The target is TusA from Alphaproteobacteria, a small sulfurtransferase that relays sulfur between proteins. The site lies along its strands and neighbouring loops, with a helix to one side.

Target sequence: MDEEVTILDATDLRCPLPVLRARKTLKDLPSGKFLDVFATDEAAPADFAAFCEETGHRLVKIAQNGKIYTIRLRRK

The binder is a nanobody (VHH), with this starting sequence: QLQLVESGGGLVQAGGSLRLSCTASGSFYNAGWFRQGPGKEREFVAYIRKNSGTIYYADSVKGRFTISRDNAKNTLYLQMNSLKSEDTAVYYCAAVASGGPYGLVWGKGTRVTVSS

Predicted structure:
């Protein structure tokens, strides 16, 4: 497993908590590194799109598998 | 640092079953199984929350795989039934450490090969 890809557990959290956890986690990542956010809130995809537009972090992709959204961000 | 060690991987024929175990060096909160097939990205397989006990499965394994945990033994399980060649992958245990940040800690993986 590539240890450079961090996965953040934001399951069962509702807006704004997934974004707040991601903001905190991204602060500790070097520029260019990826963060995958594990979320269950149906609002999370839109919230992260807005978050990335606001902050300059890149929204790389959003995947859904069952009730889990995996939202990949790249640290600016 | 929480350490995770997977076991139970191996060669099995399609239609068969296999049980994976993941033993942790200490207590953990939410935990799950991920897998990486040849030439593919790592994908979510199953995830279980500690407090609520809520369980999530990837669509491709729902009805065939069962995740469970034994908190007294700090162990996570994955029962894999009705195995298909598409299930061939290295399976990774991952968990949120008790008292740590919300990032997942990873095991080294155990290989599962499903032959037809």
């Amino acid at each position: 497993m590539d240890e450079e890809v961090t996965i953040l557990d934001a399951t069962d959290l509702r807006c704004p908590l997934p974004v707040l956890r991601a903001r905190k986690t991204l602060k500790d990542l070097p520029s260019g590194k990826f963060l995958d956010v594990f979320a269950t809130d149906e609002a999370a995809p839109a919230d992260f799109a807005a978050f990335c537009e606001e902050t300059g972090h890149r929204l790389v992709k959003i995947a859904q598998n069952g009730k889990i959204y995996t939202i990949r961000l790249r640290r600016k | 640092q929480l350490q995770l060690v997977e076991s139970g991987g191996g060669l099995v024929q399609a239609g068969g079953s296999l049980r994976l175990s993941c033993t942790a060096s200490g207590s953990f909160y939410n935990a799950g199984w991920f897998r990486q097939g040849p030439g593919k990205e790592r994908e979510f397989v199953a995830y279980i929350r500690k407090n609520s006990g809520t369980i999530y499965y990837a669509d491709s394994v729902k009805g065939r795989f069962t995740i469970s945990r034994d908190n007294a033994k700090n162990t996570l399980y994955l029962q894999m039934n009705s195995l298909k060649s598409e299930d061939t992958a290295v399976y990774y245990c991952a968990a949120v450490a008790s008292g740590g940040p919300y990032g997942l800690v990873w095991g080294k993986g155990t290989r599962v090969t499903v032959s037809s």

Every effect is judged from predicted complexes, so structures and outcomes alike are computed, not measured. Both chains are numbered sequentially, without an antibody scheme. Each mutant is made from the incumbent, the best design so far, and its edits carry forward only if it outperforms that design.

At the start, binder Y102 and L104 form backbone hydrogen bonds with target D9 and I7. Binder F34, F44, Y47 and W106 cover a hydrophobic patch made of target I7, F38 and I68, while several polar side chains meet target D9, T11 and D12.

The first mutant combines S52F and Y102L. Binder S52 only grazes target D12, whereas Y102, besides its backbone bond, lies against target R21 and hydrogen-bonds to it. The modelled interface deteriorates. Leucine keeps the backbone bond but loses R21, and F52 finds no lasting partner. The lost helix contact is a plausible cause, though either edit could contribute.

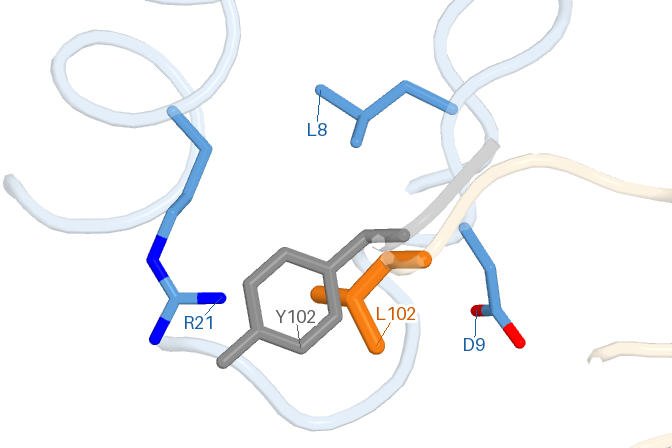
Y102L beside target L8, D9 and R21, with the old side chain gray, the new one orange and target residues blue. The close-ups each come from a single predicted structure, whose polar contacts are dashed; only those that persist from model to model count as bonds in the text.

Y102R alone replaces the same tyrosine, the partner of target D9 and R21. It underperforms in silico. Arginine gains a salt bridge with target D9, hydrogen bonds to the D9 and T11 backbones and contact with L13, but brings its positive charge near R21. That repulsion, with the loss of the ring, may outweigh the gains.

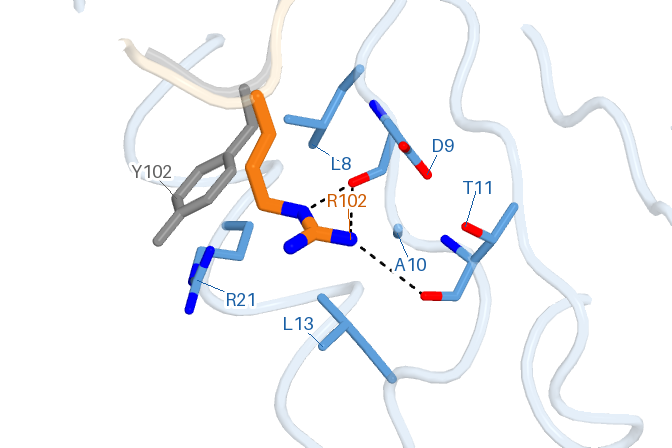
Y102R with target D9, T11, L13 and R21.

N30S shortens a binder side chain that hydrogen-bonds to target D9. The modelled interface deteriorates, and the nanobody can no longer be placed reliably. Serine may be too short to reach the carboxylate.

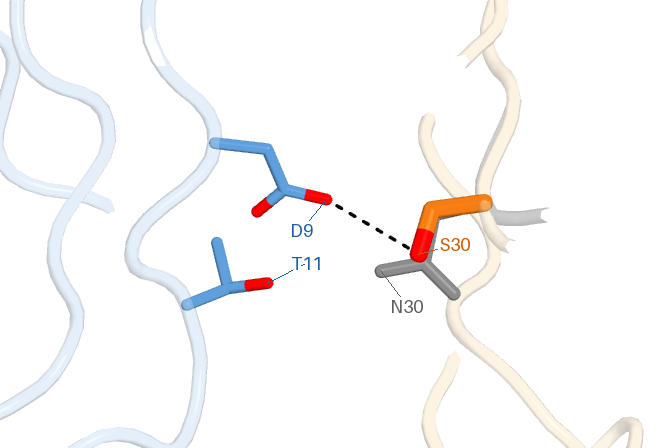
N30S near target D9 and T11.

Y56D comes with L104Y. Binder Y56 hydrogen-bonds to target D12 and rests on T40, K67 and I68, while binder L104 lies against target I7. This mutant underperforms by a wide margin in silico, leaving its binding mode uncertain. An aspartate near target D12 could be repelled, and a tyrosine could crowd I7, but the effects cannot be separated.

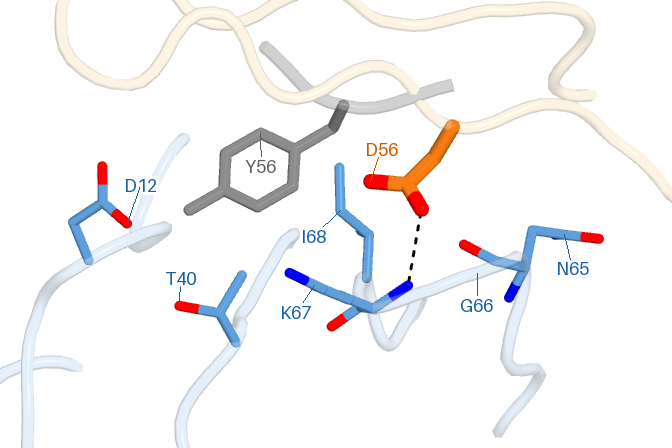
Y56D among target D12, T40, K67 and I68.

R49Y replaces an arginine that forms a salt bridge with target D12 and hydrogen-bonds to the side chain and backbone of T11. The modelled interface deteriorates sharply. No dependable arrangement emerges, perhaps because a rigid, neutral tyrosine supplies neither the charge nor the fit this acidic loop favors.

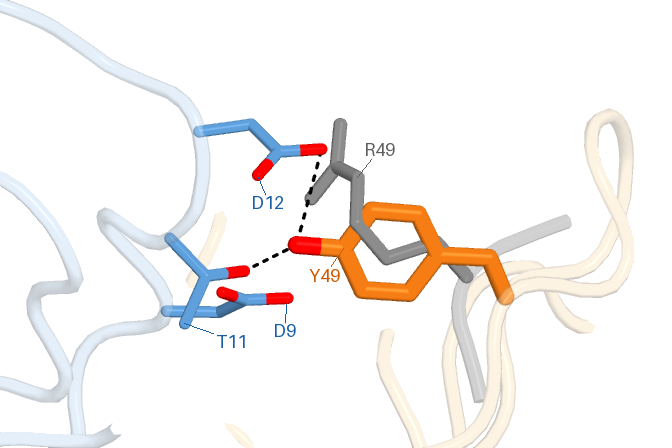
R49Y facing target D9, T11 and D12.

Y56L and Y102A remove two binder rings, one touching target D12, T40, K67 and I68, the other target R21. In silico, the pair underperforms badly. The prediction is too uncertain to show new contacts, but giving up packing and hydrogen bonds in two places probably removes too much support.

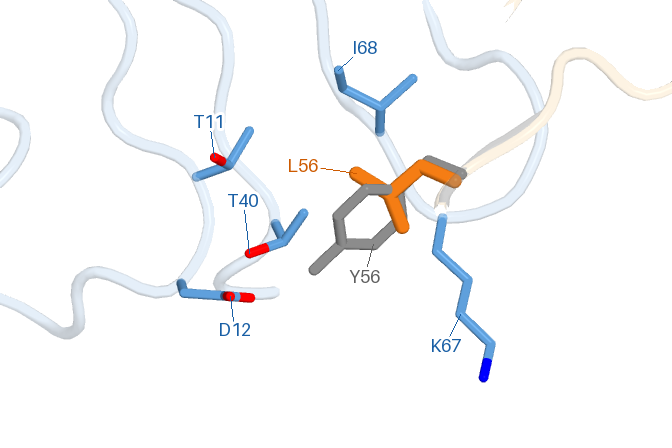
Y56L with target D12, T40, K67 and I68.

R49S joins Y102R, changing the binder's contacts with target T11 and D12 and with target R21. The modelled interface deteriorates greatly, and the complex has no clear geometry. Since Y102R alone costs less, the extra damage likely reflects serine's inability to replace the long, charged side chain at 49.

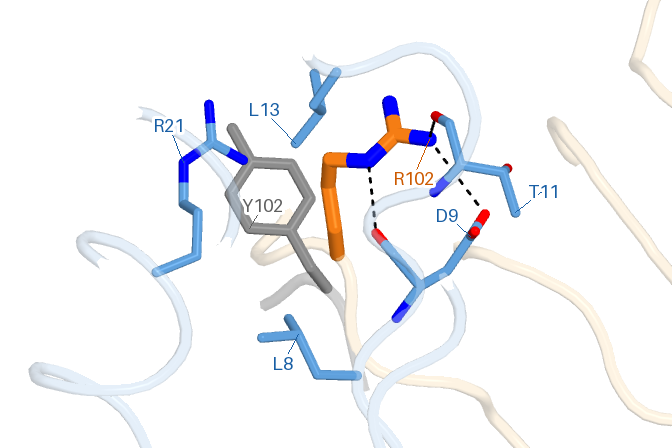
Y102R shown against target D9, T11, L13 and R21.

Y47L alters a binder tyrosine that hydrogen-bonds to target D9 and presses against D9, T11 and F38. This single edit underperforms heavily in silico, with no trustworthy placement. Tyrosine seems suited to this boundary between polar and hydrophobic surfaces, offering a hydroxyl to one and a ring to the other. Leucine has neither.

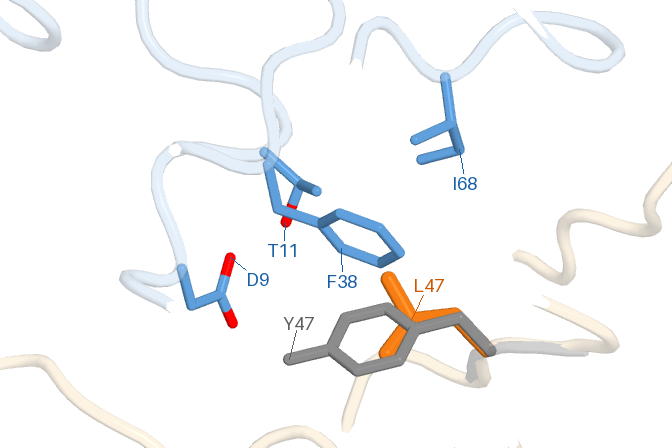
Y47L laid onto the incumbent's pose, with target D9, T11, F38 and I68.

S52I enlarges the binder serine that skims target D12. The modelled interface deteriorates. Isoleucine makes no persistent contact with the target, so the contacts do not explain the decline.

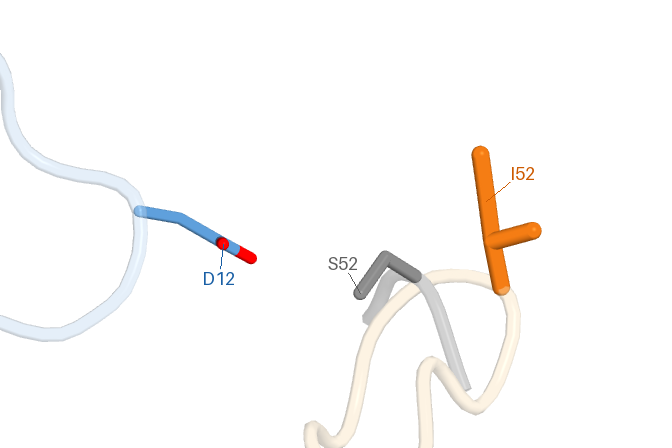
S52I next to target D12.

S52T and T54Y change two binder residues that only brush target D12. Together they underperform in silico. Y54 gains a hydrogen bond to target K67, but binder F34 loses target I7, and binder D59 loses its bond to the backbone of target G66. A gain at the rim may come at the cost of fit elsewhere.

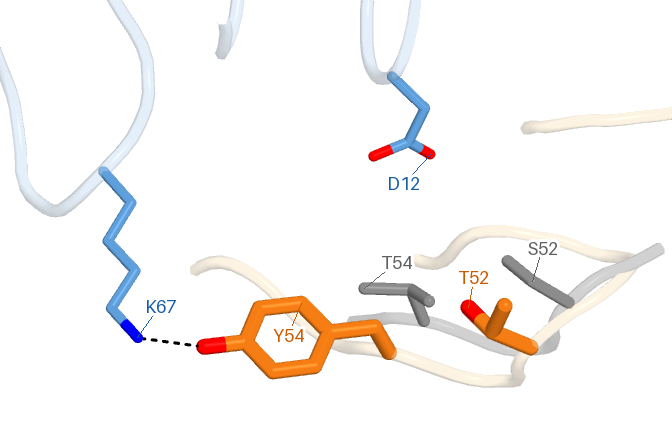
T54Y and S52T with target D12 and K67.

R49F puts a plain aromatic ring in place of the arginine bonded to target T11 and D12. The modelled interface deteriorates. Phenylalanine still touches both residues but makes no polar bonds. Binder Y47 also loses contact with target T11 and F38, and binder Y56 loses its bond to D12, suggesting that position 49 helps seat its neighbours.

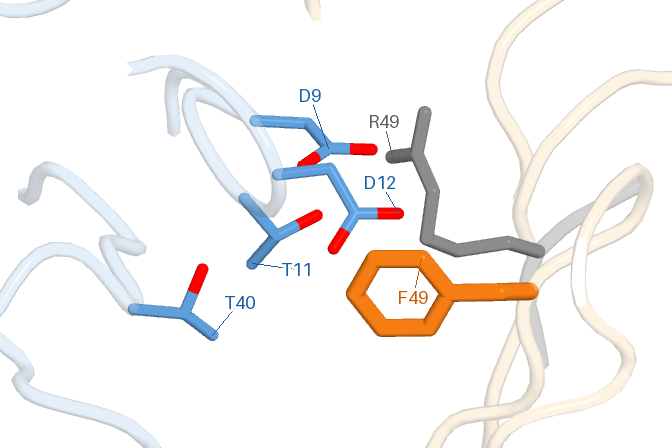
R49F beside target D9, T11, D12 and T40.

R49F is then paired with L104G, altering the partners of target T11 and D12 and of target I7. The mutant underperforms severely in silico, and its contacts cannot be assigned reliably. The drop exceeds that of R49F alone, plausibly because glycine removes packing against I7 and loosens a hydrogen-bonded stretch of backbone.

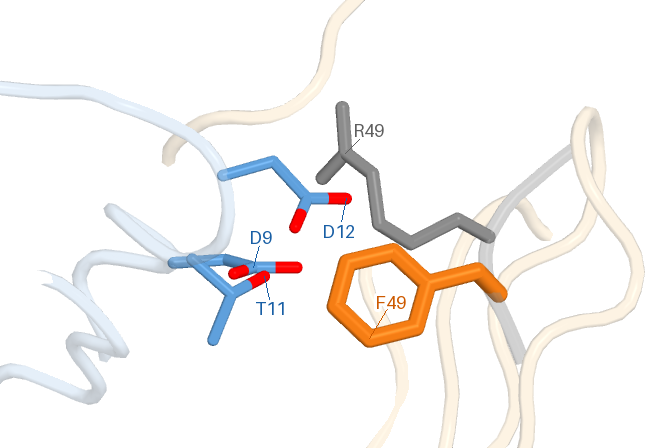
R49F with target D9, T11 and D12.

R49K and G103L change the arginine at target T11 and D12 and a glycine that scarcely reaches target I7 and L8. The modelled interface improves greatly, and this mutant becomes the incumbent. Lysine preserves the salt bridge and hydrogen bonds, L103 settles against target T6 and L8, and binder W106 gains a hydrogen bond to the backbone of target V5. Adding packing while keeping the charge is a likely explanation, although neither edit is tested alone.

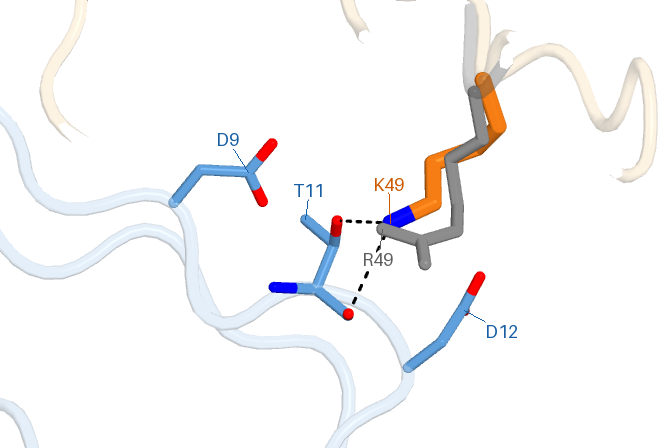
R49K facing target D9, T11 and D12.

L103D puts a charge in place of the new leucine on target T6 and L8. The modelled interface is essentially unchanged, so leucine stays. Aspartate touches only T6, and binder W106 loses its contacts with target E4 and V5. Those interactions and the L8 packing appear dispensable.

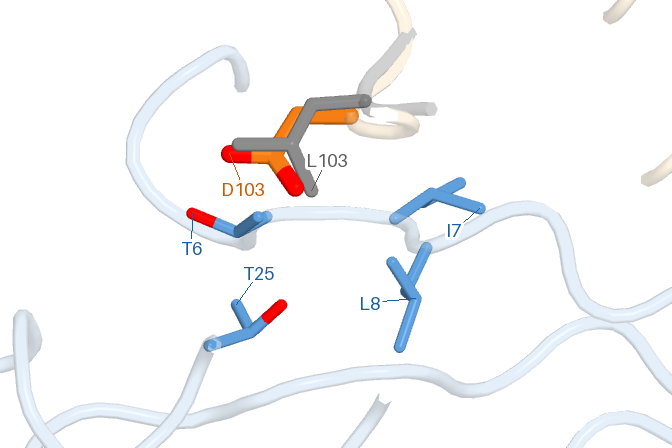
L103D among target T6, I7, L8 and T25.

L103N swaps the same leucine, on target T6 and L8, for a neutral amide. It runs about level with the incumbent in silico and is not kept. Its contacts change just as aspartate's do. Three similarly sized side chains thus fare alike, which argues against hydrophobicity at 103 as the source of the earlier gain.

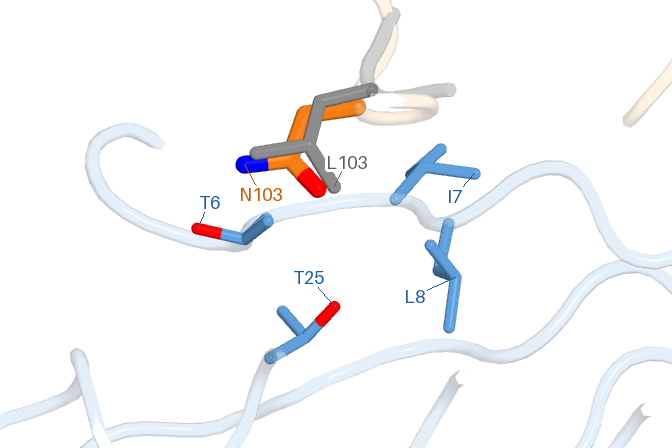
L103N with target T6, I7, L8 and T25.

Y56V trims the tyrosine that bonds to target D12 and covers T40, K67 and I68. It outperforms the incumbent in silico and is carried forward with R49K and G103L. Valine nestles against target N65 and I68, and binder Y47 now reaches I68 in place of binder F44. Binder K49 loses some packing on target D12, and binder D59 loses a backbone bond to target N65. A compact, branched side chain may let the surfaces settle more favorably despite these losses. The earlier aspartate and leucine here each came with a second edit, so they never showed that tyrosine was needed.

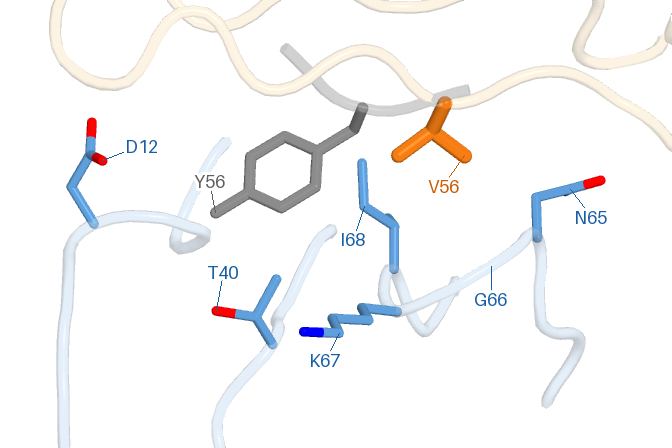
Y56V among target D12, T40, N65, K67 and I68.

Y47W enlarges the ring that hydrogen-bonds to target D9 and now contacts D9, F38 and I68. The modelled interface deteriorates. Tryptophan retains the packing but not the hydrogen bond, and a new contact between binder Y29 and target D12 does not compensate. Taken with Y47L, this suggests that the tyrosine hydroxyl matters.

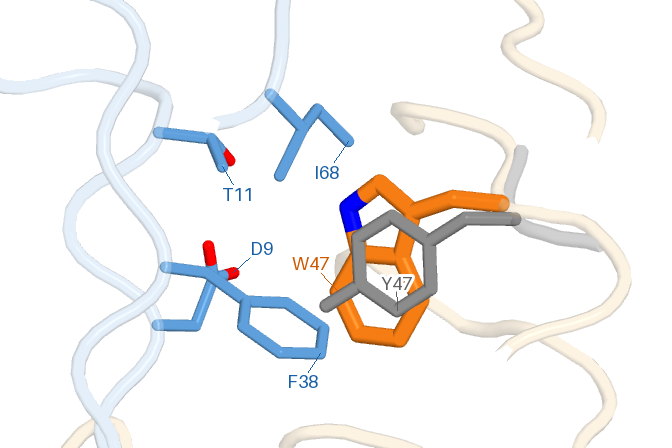
Y47W beside target D9, T11, F38 and I68.

Y102F and L103H edit adjacent binder residues, the first touching target D9 and R21, the second target L8. The mutant underperforms by a large margin in silico. Yet F102 keeps the tyrosine's contacts, while H103 touches target T6 and L8 and hydrogen-bonds to T25. The contacts offer no clear explanation, and neither edit can be singled out.

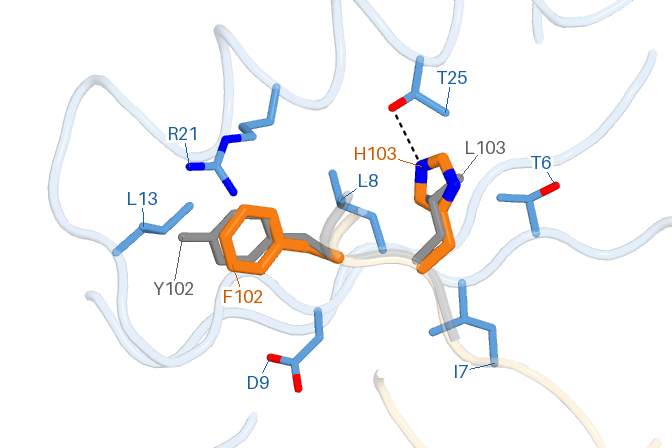
Y102F and L103H with target T6, L8, D9, R21 and T25.

Y29D is combined with Y102R. Binder Y29 makes only glancing contact with target D12, and Y102 pairs with the backbone of target D9 while leaning on R21. The modelled interface improves, and both edits are kept. D29 has no stable target partner. R102 retains the backbone pairing, forms a salt bridge with target D9, bonds to the D9 and T11 backbones and touches L13 and R21, though it remains close to R21's like charge. Binder K49 loses its bond to the target T11 backbone. Because Y102R alone underperforms in the starting design, its value seems to depend on context: D29 may offset the added charge, or the intervening edits may accommodate arginine better.

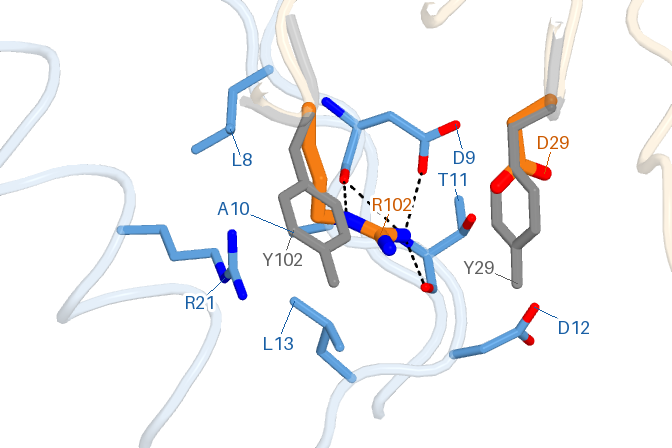
Y102R and Y29D with target D9, T11, D12, L13 and R21.

The best design overall carries Y29D, R49K, Y56V, Y102R and G103L. It far outperforms the starting nanobody in silico, and its interface is predicted with confidence.

Final sequence: QLQLVESGGGLVQAGGSLRLSCTASGSFDNAGWFRQGPGKEREFVAYIKKNSGTIVYADSVKGRFTISRDNAKNTLYLQMNSLKSEDTAVYYCAAVASGGPRLLVWGKGTRVTVSS

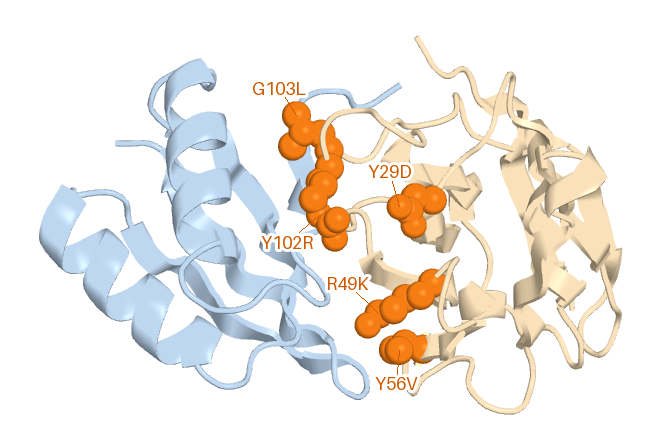
The whole final complex, with the target pale blue, the binder pale orange and side chains that differ from the start as orange spheres.

The predictions favor a binder that meets target D9, T11 and D12 with hydrogen bonds and positive charge. That means asparagine at binder position 30, tyrosine at 47 and a basic residue at 49, lysine in the best design. Binder positions 102 and 104 pair with the target backbone at D9 and I7, while binder F34, F44, L104 and W106 cover the hydrophobic surface around target I7 and F38, although those three aromatic residues are never varied. Compact valine is preferred to tyrosine at binder 56, and leucine, aspartate and asparagine serve about equally at 103. Arginine at 102 is favored only in the company of Y29D and the other retained edits.

The predictions disfavor neutral residues at binder 49, leucine or tryptophan at 47, serine at 30 and larger side chains at 52. Mutants that replace L104, or combine F102 with H103, also fare poorly, though that evidence comes from paired edits. Extra contacts alone do not ensure a better modelled interface on this target, and keeping the polar partners of its D9 and D12 is the more consistent guide.